# Stepwise mutation of a nanobody against a bacterial TPP-binding domain protein

## Starting design

The starting design was a 120-residue nanobody (VHH) modelled against a bacterial thiamine pyrophosphate enzyme TPP-binding domain-containing protein. All structures and binding outcomes here were predicted, without experimental support. Numbering is sequential along each chain.

Target sequence: MNRVEALEIWAKYRGDSPAVTGPSFGGRVLYAIAHRPATIYNMELGYPTAVCLGLALSLPSQRVYAVEGDGSMLAGLATLTTIGRYQPENLVILVIDNRAYVTTGSIPSATSAGTDLVAIAKGAGIAEAHRTTDPAELDRVMARAATEKGPFFIVASIEQEDMRAVGKSAAMPFDIVESSIRFRRTLEDRGLVPPIWAV

Starting nanobody: QVQLVESGGGVVQPGRSLRLSCAASGFTFDDAYIGWYRQAPGKQRELVASIIVTINYINYADSVKGRFTISRDNSKNTMYLQMNSLKPEDTAVYYCATKEYPDGGIYDYWGQGTQVTVSS

In silico complex, binder last:
């Protein structure tokens, strides 16, 4: 399964729901294939799931989606124990596992050495923890995650990518500050949060 | 308005080649996410090949890798799918698709599809 296949499937089920993405390349791909206004892009390494936990607890009428790389999830593992404690039924976590930090010179992550993120999530008390390796398998799990009581923790195993032909940086269309402001404005327009000055 | 028109489908023997074309109007391929999709009878539509033009990020489904090539010709505003070493499993309706980046939304544009049949 490649990154685009995984993110297209995820986007089909995410719809217009609030979402938070991790650092630059994954966010750039998502922006290119399936941008939605209620998206925070370029969230700091280790934080997309933690921010989505807060959003899920604060917005119980909304299904909230986090998208992280395996390295970002490893940096924020402690959050899984808090998710296990609170059991936010409206939280869906997707981890794109490529076994390396490709944008940082392909530094191996712990998942390349045998770390099992699904087993860790189950051990933290997340019952709906799934590993998926092909598009049909991911589609079936995402279909359940979009409608059933969570939390859902889903790992999409993707192939190693050949970055030699990929263009050097184009500027991200939104940094974390701009995307967070646009995200808040979108939730205001939907009547989900008060105007920023009203608090 | 975006319009996409596929052509180049047909009936071919296994091992032969076809070249699909997708002509666009109301849209240019310069800044696009562009893809070819296929749907076999009784199956879900699947991604075959894609390109994110701004970063030259090209992906292929495992089933077609090394046999199919996505390309484009900006002077003709046309996207192509070169399909080599065709197999009976490649039999499907093939669609071209594109997505734009409008402020405040995401939308999909699809062609009407072109039939590819690979049989003896």

The nanobody used all three CDRs and part of its framework. In CDR2, Y57 lay against target V4, F25, V29 and V166 and hydrogen-bonded to E161, while binder I52 covered target V29, A32 and I33. Binder Y33 and Y37 hydrogen-bonded to target E8, and binder L47, N59 and Y60 met the target's N-terminal segment. Framework K65 formed a salt bridge with target E159, close to the like-charged binder D62. CDR3 reached the target stretch from Y31 to R36.

Each step was built on and compared with the best design so far, the incumbent.

## Step 1: N59Q and Y101W

Predicted target engagement fell sharply with N59Q and Y101W, and both were discarded. CDR2 residue N59 had rested on target N2 and V4, while CDR3 residue Y101 had touched target Y31 and A32 and hydrogen-bonded to the latter's backbone. The larger replacements may have fitted poorly, but the variant could not be placed reliably, and neither mutation was isolated.

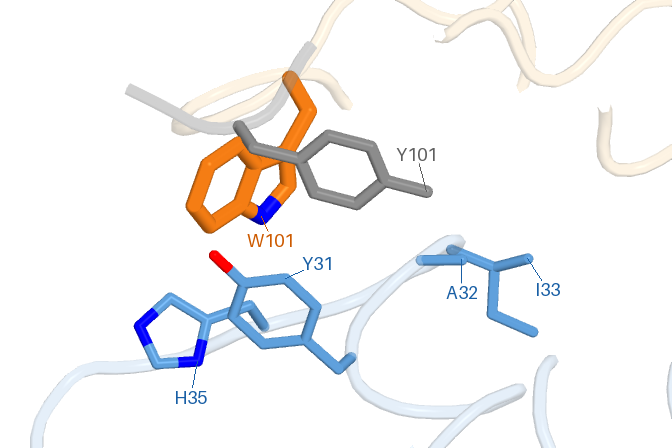
Y101W beside target Y31, A32, I33 and H35, with the old side chain gray, the new one orange and target residues blue. Each close-up shows one of several predicted models, with close polar atoms joined by dashes; some don't hold up in repeat predictions, and the text doesn't count them.

## Step 2: S50M and I106S

The S50M and I106S variant was classed as strongly affinity-lowering in the prediction and was dropped. S50 in CDR2 had only grazed target V4, whereas I106 in CDR3 had leaned on target A34 and R36. No dependable pose emerged. Crowding by methionine and reduced packing by serine were both plausible causes.

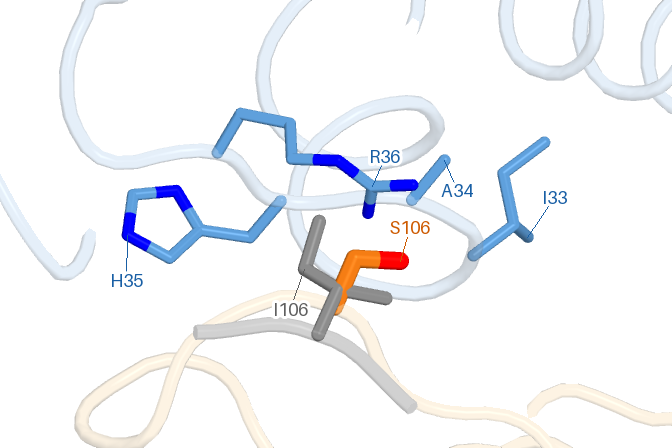
I106S near target I33, A34, H35 and R36, with the variant overlaid on the earlier pose.

## Step 3: S50F and G104W

Relative to the incumbent, S50F with G104W greatly weakened the modelled association and was not retained. Large aromatics replaced the small serine beside target V4 and a CDR3 glycine that had no persistent contact. The binding mode became uncertain. A second loss with a larger residue 50 suggested limited room there, although replacing glycine could also have distorted CDR3.

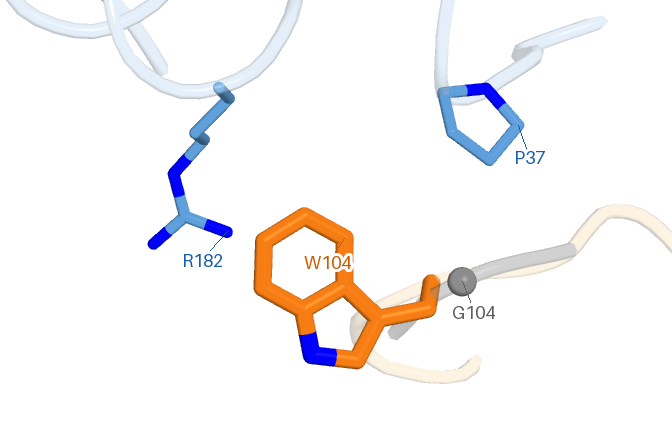
G104W with target P37 and R182, with the variant overlaid on the earlier pose.

## Step 4: N59L and Y101I

With N59L and Y101I, the predicted association seemed to deteriorate severely, and the incumbent stood. Leucine removed the polar amide beside target N2 and V4, and isoleucine removed the ring and hydroxyl beside target Y31 and A32. As in step 1, the complex was too uncertain to show which position mattered.

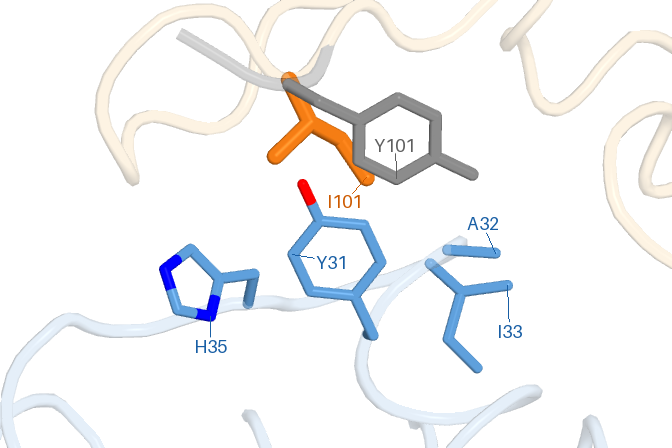
Y101I beside target Y31, A32, I33 and H35.

## Step 5: I106L

The computed outcome of I106L was essentially no change, so isoleucine stayed. Leucine kept target A34 but exchanged R36 for the helical residues E8, A11 and K12. Binder I55 also gained packing on target V166 and G167. These contacts apparently compensated for the one lost without adding a net benefit.

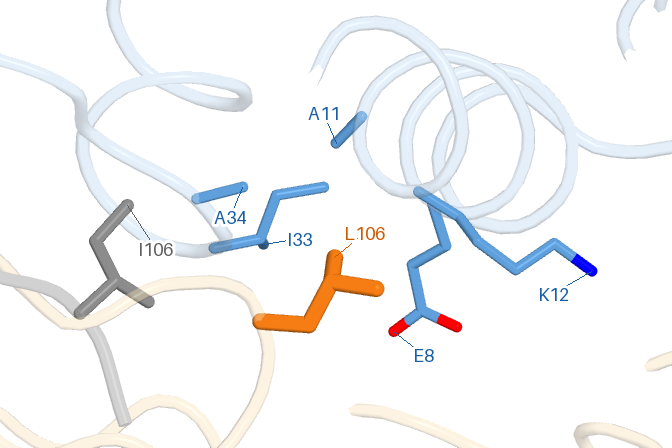
I106L among target E8, A11, K12, I33 and A34, with the old binder overlaid on the new pose.

## Step 6: Y101W and I106D

Predicted binding was roughly preserved under Y101W and I106D, which were not adopted. Tryptophan still covered target Y31 and A32 but lost the backbone hydrogen bond, while aspartate formed a salt bridge with target R36. Binder I55 gained target V166, and binder N56 lost its hydrogen bond to target A165. Gains and losses may have cancelled. The tolerance of Y101W here cast suspicion on N59Q in step 1, without proving it responsible.

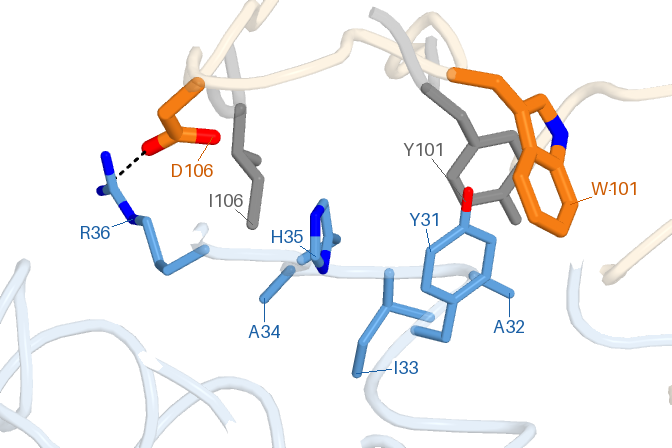
Y101W and I106D along target residues Y31 to R36.

## Step 7: A32G

A32G improved predicted engagement and was carried forward. This binder CDR1 position made no lasting target contact as either alanine or glycine. Its neighbour Y33 gained target A32, and binder I55 gained packing on target V166 and G167. Meanwhile, binder N56 lost its bond to target A165, and binder K99 its packing on target I33. Glycine permits more backbone conformations and may have let the loop settle differently.

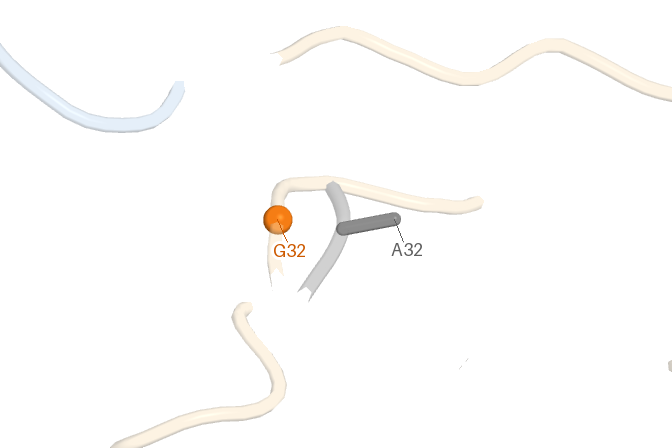
Binder mutation A32G, with no target residue near enough to be drawn.

## Step 8: Y33V and Y57F

The Y33V and Y57F variant was predicted to lower affinity severely and was rejected. Binder Y33 had hydrogen-bonded to target E8 and lain against E8, A32 and I33, a span that valine could hardly cover. Phenylalanine retained the ring of binder Y57 but lacked a hydroxyl for target E161. Either loss could have contributed, and no trustworthy pose was available to separate them.

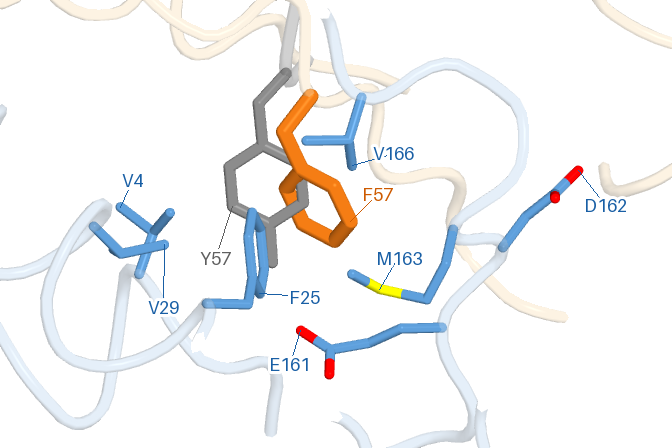
Y57F among target residues including V4, F25, V29, E161 and V166.

## Step 9: T54S and E100L

Relative to the incumbent, T54S with E100L strengthened the modelled association, and both were kept. CDR2 residue 54 only brushed target A170 before and after, and CDR3 residue 100 had no stable target contact in either form. The pair removed a methyl group and a negative charge, but the contacts did not explain the gain.

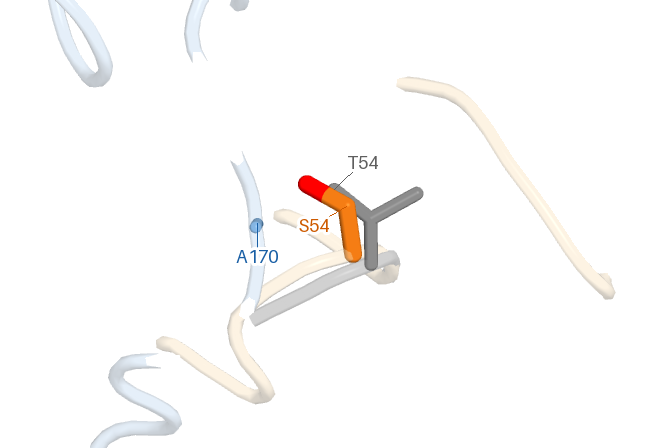
T54S beside target A170.

## Step 10: K99R and G104A

With K99R and G104A, the computed association appeared to deteriorate sharply, so neither was kept. In CDR3, K99 had hydrogen-bonded to the backbone of target I33, while G104 had no regular partner. The variant found no well-defined placement. Arginine's bulkier head group or alanine's tighter backbone limits might have disturbed the loop.

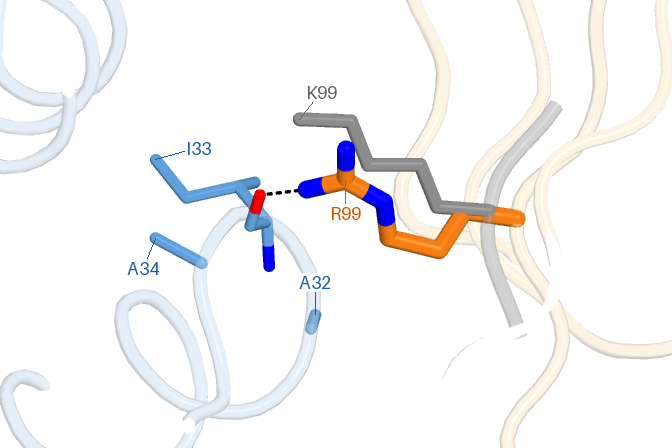
K99R beside target A32, I33 and A34.

## Step 11: P102E and D108T

The predicted outcome of P102E with D108T was a large improvement, and this variant became the incumbent. Neither CDR3 position held a consistent target contact before or after. However, binder K99 gained a salt bridge with target E8 and packing on I33, and binder L47 gained contact with target E5. Binder Y33 withdrew from target V4 and E8, losing its hydrogen bond. Removing proline and relocating a negative charge may have reshaped CDR3 and freed K99 to pair with the target, though neither mutation could be credited alone.

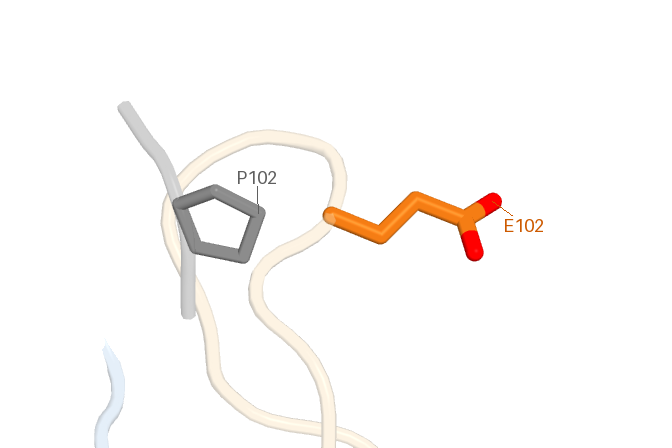
P102E, with the old binder overlaid on the new pose and no target residue near enough to be drawn.

## Step 12: Y107K

Predicted binding was impaired under Y107K, and tyrosine was retained. The CDR3 tyrosine had rested against target R36, whereas lysine found no steady partner. Binder I106 also lost its backbone hydrogen bond to R36. New packing of binder Y33 on target V4 and binder I106 on target A32 did not compensate. An aromatic ring can lie against arginine's flat guanidinium group, while a second positive charge was probably unwelcome.

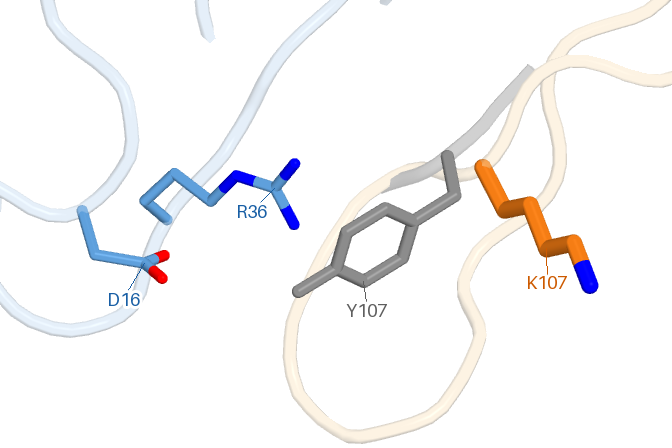
Y107K near target D16 and R36.

## Step 13: I52V and K99R

Modelled engagement was greatly reduced by I52V and K99R, which were set aside. The shorter valine kept target A32 but no longer reached V29. Arginine preserved the salt bridge to target E8 and the backbone bond to I33. Lost hydrophobic packing was the visible defect, but K99R had now appeared in two large losses and could not be cleared.

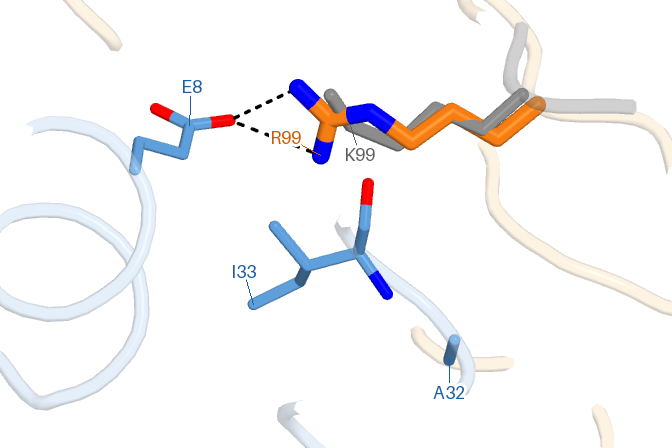
K99R with target E8, A32 and I33.

## Step 14: S50W and Y57E

The S50W and Y57E variant was computed to be strongly affinity-lowering and was discarded. Tryptophan reached target N2, V4 and E5. Glutamate, however, kept only target V166 from the tyrosine's broad footprint and placed a negative charge beside target E161. Binder I52 also lost target V29 and A32, and binder I55 lost target F25. Loss of the ring, charge repulsion or wedging by tryptophan could each have loosened CDR2.

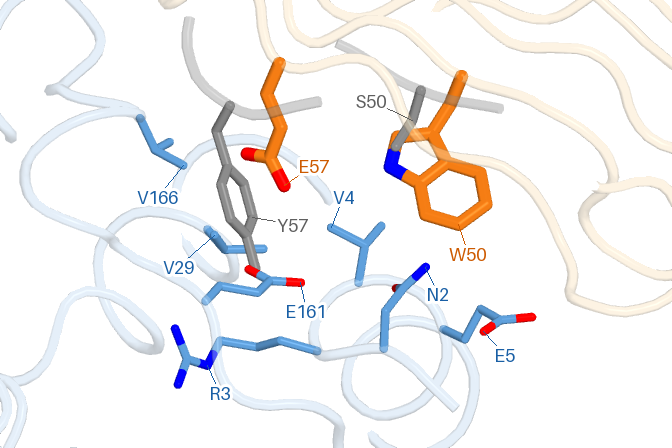
Y57E and S50W with target N2, R3, V4, E5, V29, E161 and V166.

## Step 15: Y57F and Y107E

Relative to the incumbent, Y57F with Y107E greatly weakened the predicted association and was rejected. Phenylalanine retained much of the packing but lost target R3 and V4 and the hydrogen bond to E161. Glutamate replaced aromatic packing on target R36 with a salt bridge, and binder N56 regained its bond to target A165. Together with step 8, this suggested a role for the Y57 hydroxyl, although Y57F was never tested alone.

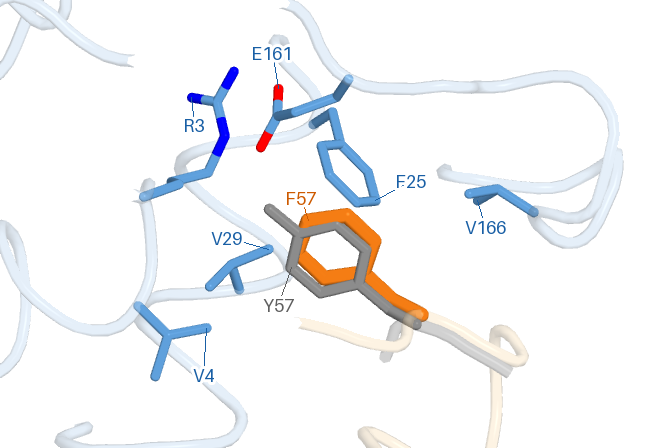
Y57F with target R3, V4, F25, V29, E161 and V166.

## Step 16: G105H

With G105H, the modelled association seemed to deteriorate, and glycine stayed. This CDR3 glycine had only skimmed target H35. Histidine lay against target R36 and P37, and binder Y101 gained target Y31 and H35, but binder Y107 lost R36. As in step 12, the decline accompanied loss of that tyrosine contact, suggesting that histidine had displaced a more useful interaction.

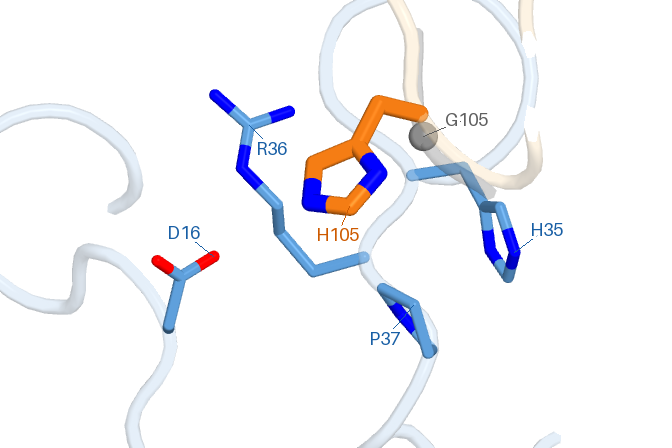
G105H near target D16, H35, R36 and P37.

## Final design

The best design was the step 11 variant, carrying A32G, T54S, E100L, P102E and D108T. Its predicted binding was far better than that of the start, and its interface was modelled with confidence.

Final nanobody: QVQLVESGGGVVQPGRSLRLSCAASGFTFDDGYIGWYRQAPGKQRELVASIIVSINYINYADSVKGRFTISRDNSKNTMYLQMNSLKPEDTAVYYCATKLYEDGGIYTYWGQGTQVTVSS

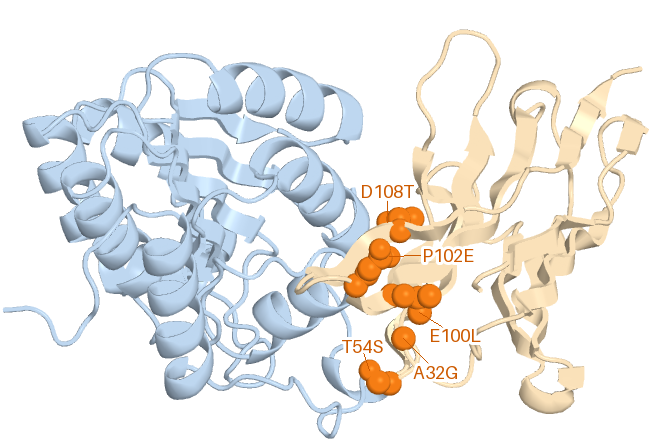
The final complex, with the target pale blue, the binder pale orange and side chains that differ from the start as orange spheres.

## What the predictions favored

In CDR2, the predictions favored tyrosine at 57, with its ring on target V4, F25, V29 and V166 and a hydrogen bond to E161, supported by hydrophobic binder I52 and I55. Target E8 was met by a hydrogen bond from binder Y37 and a positive charge from binder K99. Binder L47, N59 and Y60 held the target's N-terminal segment, and binder K65 paired with target E159.

In CDR3, the favored arrangement had glycines at 104 and 105, backbone hydrogen bonds from G104 and I106 to the target's H35–R36 segment, and aromatic Y107 against target R36. Position 106 was more permissive in the starting design, accepting leucine or, alongside Y101W, aspartate.

The predictions argued against lysine at binder position 107 and histidine at 105. On the weaker evidence of paired mutations, they also disfavored bulk at 50, shorter side chains at 33 and 52, arginine at 99, and replacement of Y57, N59 or G104. Every predicted gain came from positions with little or no direct target contact, with the main contact side chains left in place.